Edits to a minibinder against a bacterial acyl-CoA thioesterase

The surface that this 64-residue minibinder covers on a bacterial acyl-CoA thioesterase runs from a hydrophobic helical patch flanked by charges, across an exposed strand edge, to neighbouring strands and loops. The structures and outcomes described here are all computed, and none has been measured in an experiment.

Target sequence: MHSPIYRRSYRQLVPITVRWGDMDAYGHVNNAMYSRYFETARMKFFESVNIFKYKEGERQAPAIVSATINFRQQVQYPAELEAGIRCVKVGTKSFTVEHHLFRAGTDEVVADGTTVIAWVDYAVGKAVPLPEPLKEVLGSCSR

Starting binder: MSEEERRRRERLLWEMMRFVDENNAGNANYSLLDGDADADDVDDLSPELQALLKEAGRMFDAAQ

Structure prediction before any mutation:
């Protein structure tokens, strides 16, 4: 019982070119670099949903409150990868994105995971409700 | 407010967000909640995260 993930399941795929400097002394991409690859995809996702358009305060912005990355395969330079990210859950003050990192042009997953993102008022350091229009945009992207 | 000023302020928001997220750069598995990762309600952020968020907010104010 499992649900395979295909690269075509993602509406947005972000190309990632692995750099020689991404490798550590053991000859493969350092595990810390995968969070950077997913960060790139997450920024593109935030741009695509216009994450700041409906903010209800000057210092409202997202913040990561939890994250999980599962490492499936080692990667070596040179490599071309594609990162998919999509919103899979929308709450009152947060939303959850799922992400997968594929070898480019294939369904071969090298890493995957989830990230829970709170909507935060940075002036007070507290999660606050997502603006309703933003919830609607995120919800439309979750299918 | 001019379009240029709006884009500048938005860029500061990106930088404010990045400042906080860098604190856990490279961690493969973490939670900054009081054991609640549910998307329904985010009850309490850790005190460390709250302090870091407020610091980032002050940096945003100083850069404006």
């Amino acid at each position: 019982m499992h649900s395979p993930i295909y690269r075509r399941s993602y509406r947005q795929l972000v190309p990632i070119t692995v750099r020689w400097g991404d490798m550590d002394a053991y000859g493969h991409v350092n595990n810390a670099m995968y969070s950077r690859y997913f960060e790139t995809a997450r920024m593109k996702f935030f741009e695509s949903v216009n994450i700041f358009k409906y903010k209800e305060g000057e210092r409202q912005a997202p913040a990561i409150v939890s994250a999980t990355i599962n490492f499936r395969q080692q990667v070596q330079y040179p490599a071309e990868l594609e990162a998919g990210i999509r919103c899979v859950k929308v709450g009152t003050k947060s939303f959850t994105v799922e992400h997968h990192l594929f070898r480019a042009g294939t369904d071969e997953v090298v890493a995957d995971g989830t990230t829970v993102i709170a909507w935060v008022d940075y002036a007070v350091g507290k999660a606050v409700p997502l603006p309703e229009p933003l919830k609607e945009v995120l919800g439309s992207c979750s299918r | 407010m001019s379009e240029e000023e709006r884009r500048r302020r938005e860029r500061l928001l990106w930088e404010m967000m990045r400042f906080v997220d860098e604190n856990n750069a490279g961690n493969a598995n973490y939670s900054l909640l009081d054991g609640d990762a549910d998307a329904d309600d985010v009850d309490d952020l850790s005190p460390e995260l709250q302090a870091l968020l407020k610091e980032a907010g002050r940096m945003f104010d100083a850069a404006q």

From the binder's first helix, L13, W14 and M17 cover the patch around target M43, F46 and F52, while D21 hydrogen bonds to the backbone of target I64. Binder A28, Y30 and L32 pair their backbones with the strand edge. The second helix sets L53 and A56 against target Y122, and D61 forms a salt bridge with target R59. Each candidate is made from the parent sequence, the best design so far, and compared with it. Edited positions are always the binder's.

The first candidate changes L to F at position 13, A to I at 28, N to D at 29 and V to Y at 42, and comes out far behind in the prediction. In the parent, binder L13 lies against target F52 and K55, A28 pairs with target I69, and V42 touches target S94. Larger side chains may crowd these sites, but the candidate cannot be placed reliably and no single edit can be blamed.

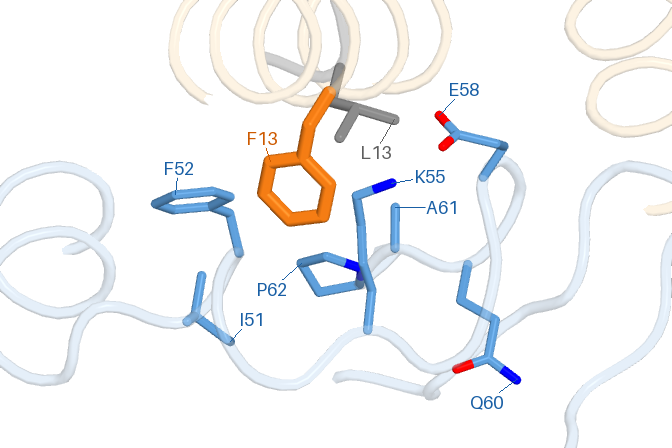
L to F at position 13 is shown near target F52 and K55, with the old side chain gray, the new one orange and target residues blue. Here and below, any dashes link polar atoms that lie close in one sampled model; the discussion ignores those that don't recur across predictions.

With D to R at position 21, E to Q at 22, Y to L at 30 and L to P at 33, the modelled interaction gets much weaker. Binder R21 gains a salt bridge to target E39 but gives up target I64. Position 22 loses its salt bridge to target R36, position 30 its backbone pairing with target A67, and position 33 its contact with target V65. The loosened strand edge probably outweighs the new charge pair.

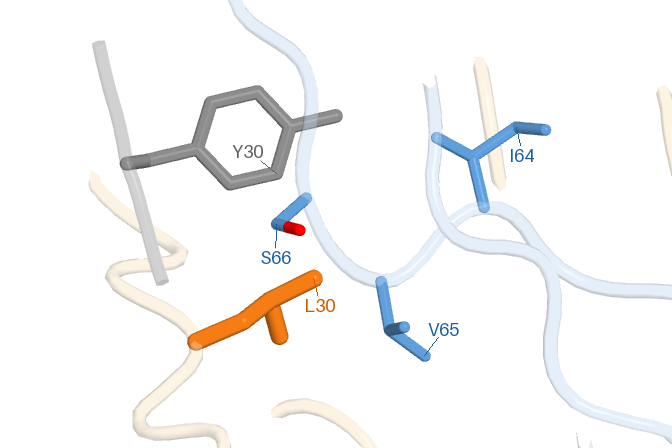
Y to L at position 30 is shown beside target I64, V65 and S66, with the old binder laid onto the new pose.

D to E at position 21 is predicted to be neutral. The longer acid still touches target I64 and trades the backbone hydrogen bond for a salt bridge with target R42, while approaching the like charge of target E39. These effects plausibly cancel, and the parent keeps D21.

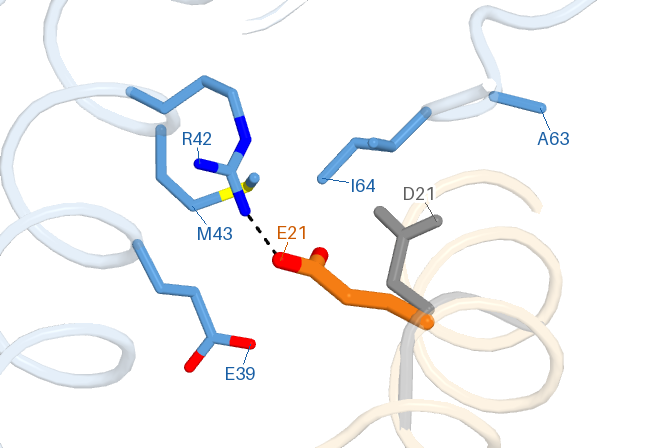
D to E at position 21 is shown with target E39, R42 and I64.

Combining L to F at position 32, A to K at 37, D to A at 41 and L to P at 49 is expected to reduce affinity sharply. Of the original residues, only binder L32 engages the target appreciably, pairing with its V65. No dependable pose emerges. Proline at 49 could disturb the second helix, though its effect cannot be separated from the others.

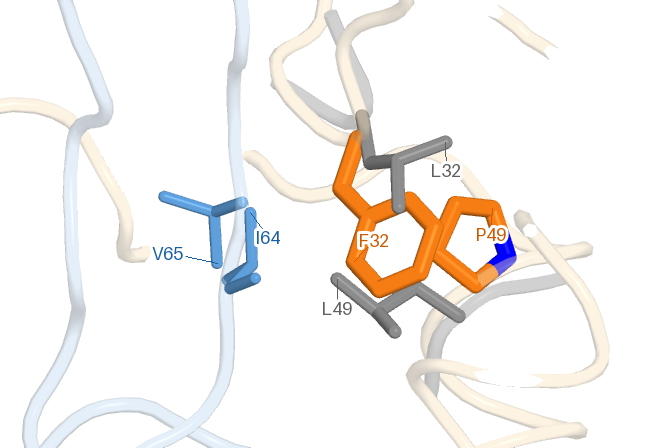
L to F at position 32 and L to P at position 49 are shown near target I64 and V65.

F to Y at position 60 comes out ahead in the prediction. The phenylalanine rests against target R59; tyrosine keeps that contact and adds both packing and a hydrogen bond with target E58. A ring with a polar tip seems well suited to this charged loop. This candidate becomes the parent sequence.

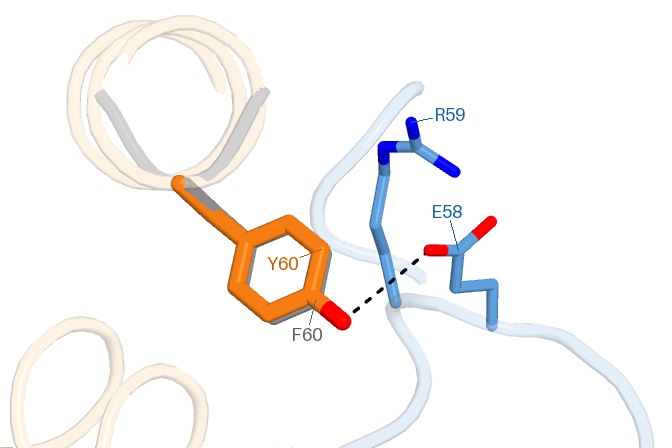
F to Y at position 60 is shown beside target E58 and R59.

The next candidate, with M to L at position 16, R to Q at 18, E to R at 22 and L to P at 32, is predicted to be beneficial. Binder L16 stays on target Y122 but leaves target R59. Q18 removes a positive charge near target R36, while R22 forms a salt bridge with target E39 and lies against target R36 despite their like charges.

Proline has no amide hydrogen to offer a strand partner, and position 32 loses its pairing with target V65. Binder A28 also releases target I69 and F71, and Y30 leaves target I64. In exchange, binder N24 bonds to the backbone of target I64, and both L13 and the backbone of M17 reach target Y122. The gain belongs to the set as a whole, and all four edits enter the parent sequence.

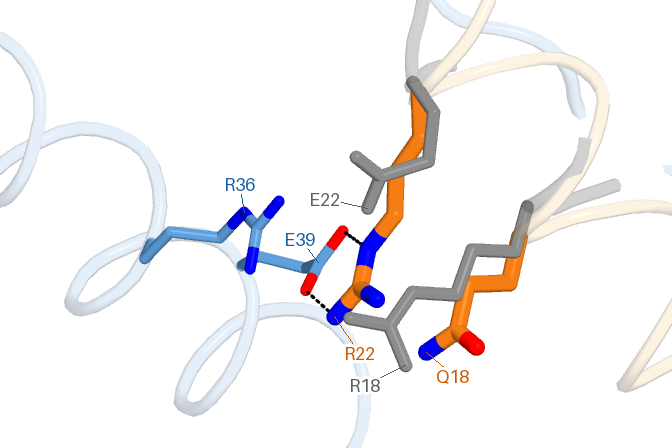
E to R at position 22 and R to Q at position 18 are shown with target R36 and E39.

L to M at position 16, a reversion, makes the modelled interaction weaker. Either residue touches target Y122, and binder D21 even gains a salt bridge to target R42, so the contacts do not explain the loss. The comparison does isolate a preference for leucine in this background, and L16 stays.

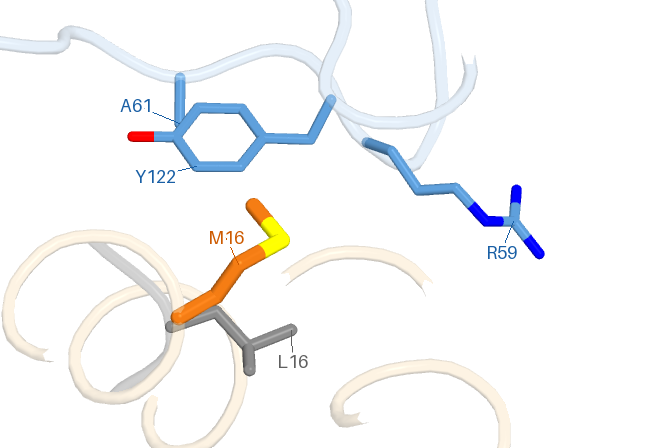
L to M at position 16 is shown near target R59, A61 and Y122.

Together, E to K at position 10, R to K at 22, D to P at 40 and Y to I at 60 are predicted to be strongly deleterious. The parent uses these positions to contact target F52, E39, K89 and the E58–R59 loop, respectively. Losing the ring at 60 is one plausible cost, but without a trustworthy pose the cause stays open.

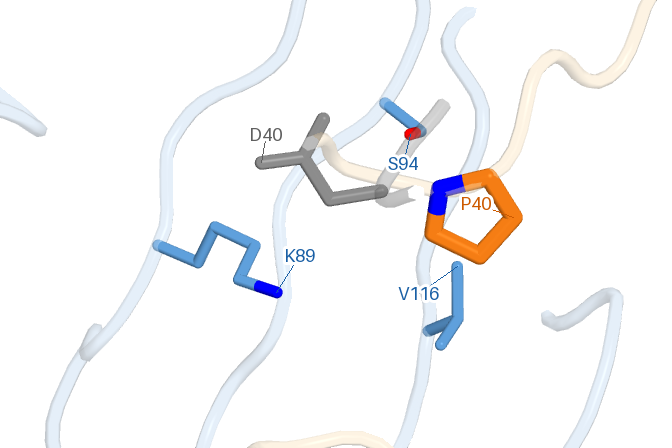
D to P at position 40 is shown with target K89, S94 and V116.

A candidate carrying E to L at position 10, D to S at 21, R to K at 22 and A to L at 56 falls far behind in the prediction. It has no well-defined placement. Serine may be too short to reach target I64 as aspartate does, and leucine may crowd target Y122 where alanine fits.

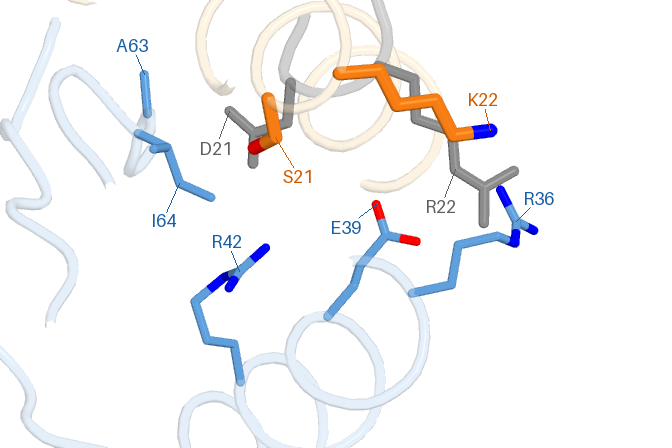
D to S at position 21 and R to K at position 22 are shown near target R36, E39, R42 and I64.

A to P at position 56 is expected to reduce affinity greatly. The alanine sits within the binder's second helix, against target Y122, and the proline variant yields no reliable complex. Proline removes a helical hydrogen bond, so distortion of that helix is the likely reason.

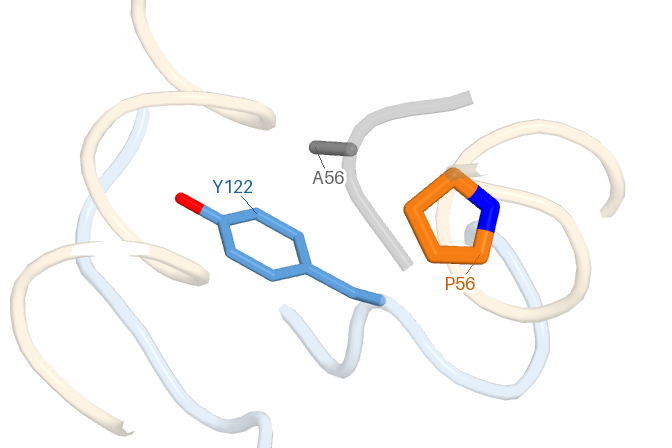
A to P at position 56 is shown beside target Y122, with the variant laid onto the earlier design's pose.

With L to A at position 53, the modelled interaction becomes much weaker. Leucine spans target V120, Y122 and G125, whereas alanine reaches only the tyrosine. Binder L13 and M17 also lose their contacts with target Y122, and K54 leaves target G125. Binder L45 picks up target V120, apparently without compensating. This suggests that L53 both fills a hydrophobic site and helps seat the two helices around the tyrosine.

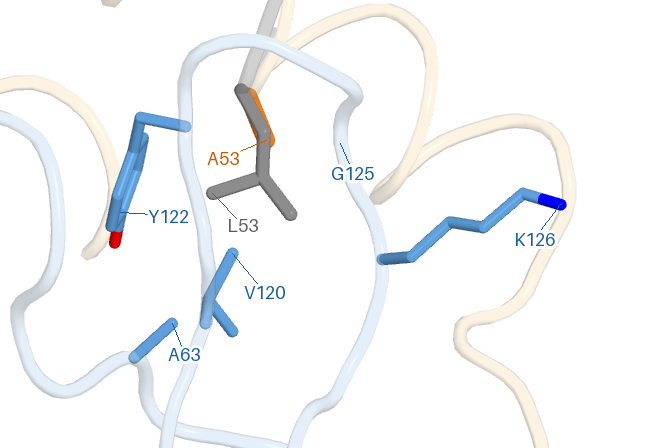
L to A at position 53 is shown with target V120, Y122 and G125.

A to I at position 56 is predicted to be deleterious. Isoleucine still touches target Y122, but binder L16 and M17 lose their contacts with that residue, and E10 leaves target F52. New contacts from binder D21 to target R42 and from R22 to target E39 do not make up the difference. The branched side chain probably takes room that the first helix needs.

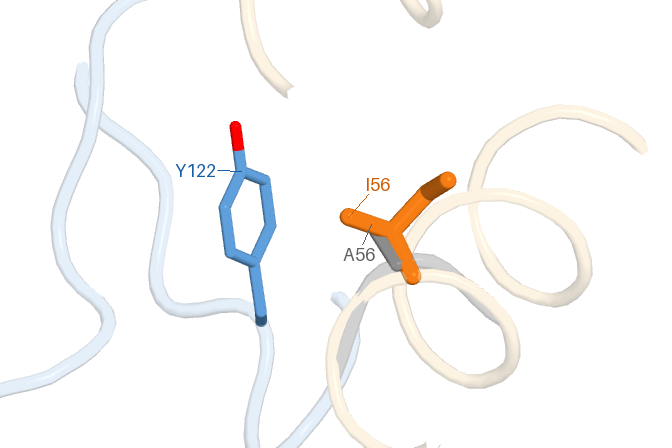
A to I at position 56 is shown beside target Y122.

D to N at position 41 leaves the predicted affinity about unchanged. The aspartate, in a binder loop, hydrogen bonds to target T92 and K93, while asparagine makes no lasting contact. Binder V42 gains target A118 and A127 as L45 loses the latter. These loop bonds appear to be replaceable, though the parent sequence retains D41.

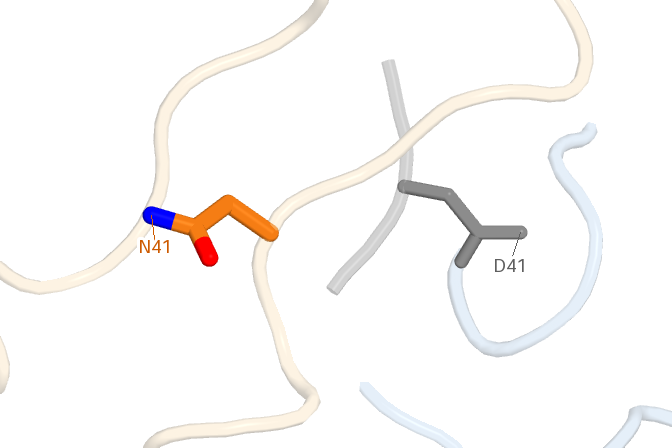
D to N at position 41 is shown with the old binder laid onto the new pose and no target residue close enough to draw.

Changing L to Y at position 13, D to I at 21, Y to V at 30 and G to L at 57 puts the candidate far behind in the prediction. In the parent, binder L13 sits among target F52, K55 and Y122, and Y30 covers target V65, S66 and V116. Valine offers less surface, isoleucine has no hydrogen-bonding side chain, and leucine adds bulk near target Y122. Any of these could matter, as the pose is unresolved.

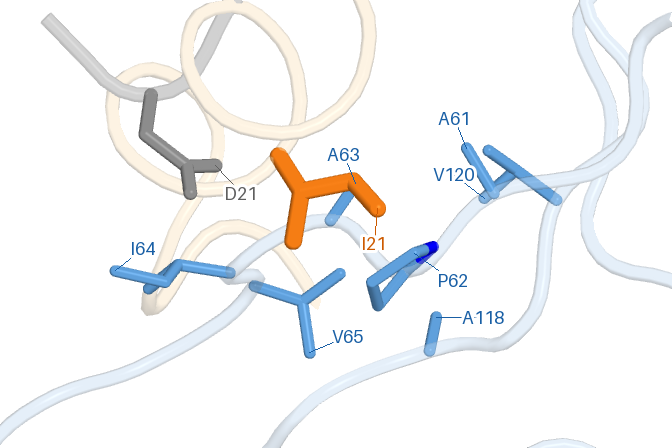
D to I at position 21 is shown near target A63, I64 and V65, with the variant laid onto the earlier design's pose.

A large loss of affinity is expected from D to S at position 40, L to E at 49, K to Y at 54 and Y to R at 60. The edits replace residues touching target K89, V124, G125, E58 and R59, and no convincing pose remains. Arginine at 60 might repel target R59, and glutamate at 49 would bring charge near the hydrophobic target I64 and V65, but neither is tested alone.

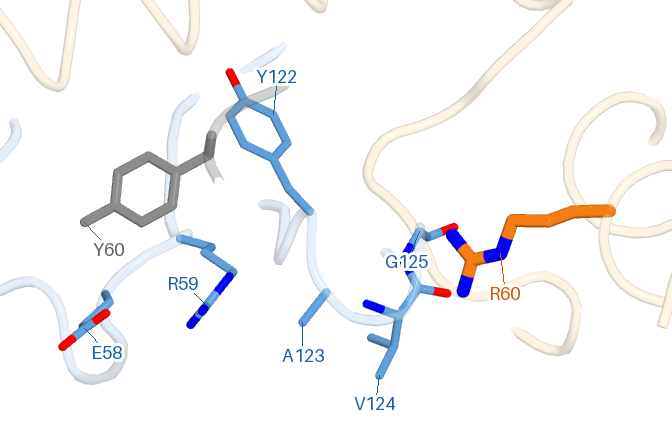
Y to R at position 60 is shown near target E58, R59 and Y122, with the variant laid onto the earlier design's pose.

D to F at position 21 is predicted to be strongly deleterious. The ring lies on target I64, S66 and A67, but the hydrogen bond is gone and the binder shifts. Despite some new contacts elsewhere, binder R9 loses its salt bridge to target E58, L13 leaves target K55, and W14 leaves target I51. Accommodating the ring seems to pull the first helix out of place.

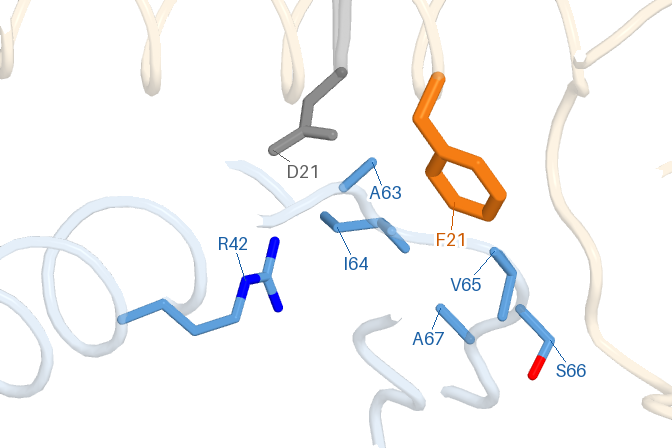
D to F at position 21 is shown with target I64, S66 and A67.

The best design overall carries L16, Q18, R22, P32 and Y60, and comes out far ahead of the start in the prediction, with a confidently modelled interface.

Final binder: MSEEERRRRERLLWELMQFVDRNNAGNANYSPLDGDADADDVDDLSPELQALLKEAGRMYDAAQ

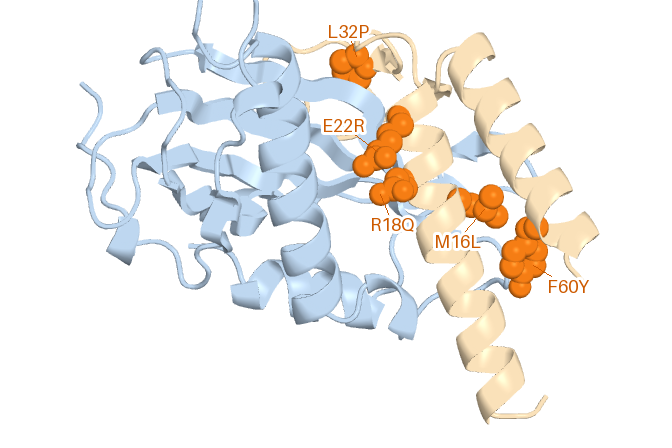
The whole final complex is shown with the target pale blue, the binder pale orange and the side chains that differ from the start as orange spheres.

The predictions favor a binder that covers the target's M43, F46 and F52 patch with hydrophobic side chains, here L13, W14 and M17, although none of these is edited alone. The clearest preferences surround target Y122: leucine over methionine at binder position 16, leucine over alanine at 53, and a small, helix-friendly alanine at 56. At the polar margins, they favor tyrosine at 60 against target E58 and R59, and an acid at 21, where D and E do about equally well. Binder Q18, R22 and P32 are supported only as part of a group, and the loop hydrogen bonds at 41 appear dispensable. The predictions argue against shrinking position 53, putting bulk or proline at 56, or replacing the acid at 21 with a large hydrophobic ring.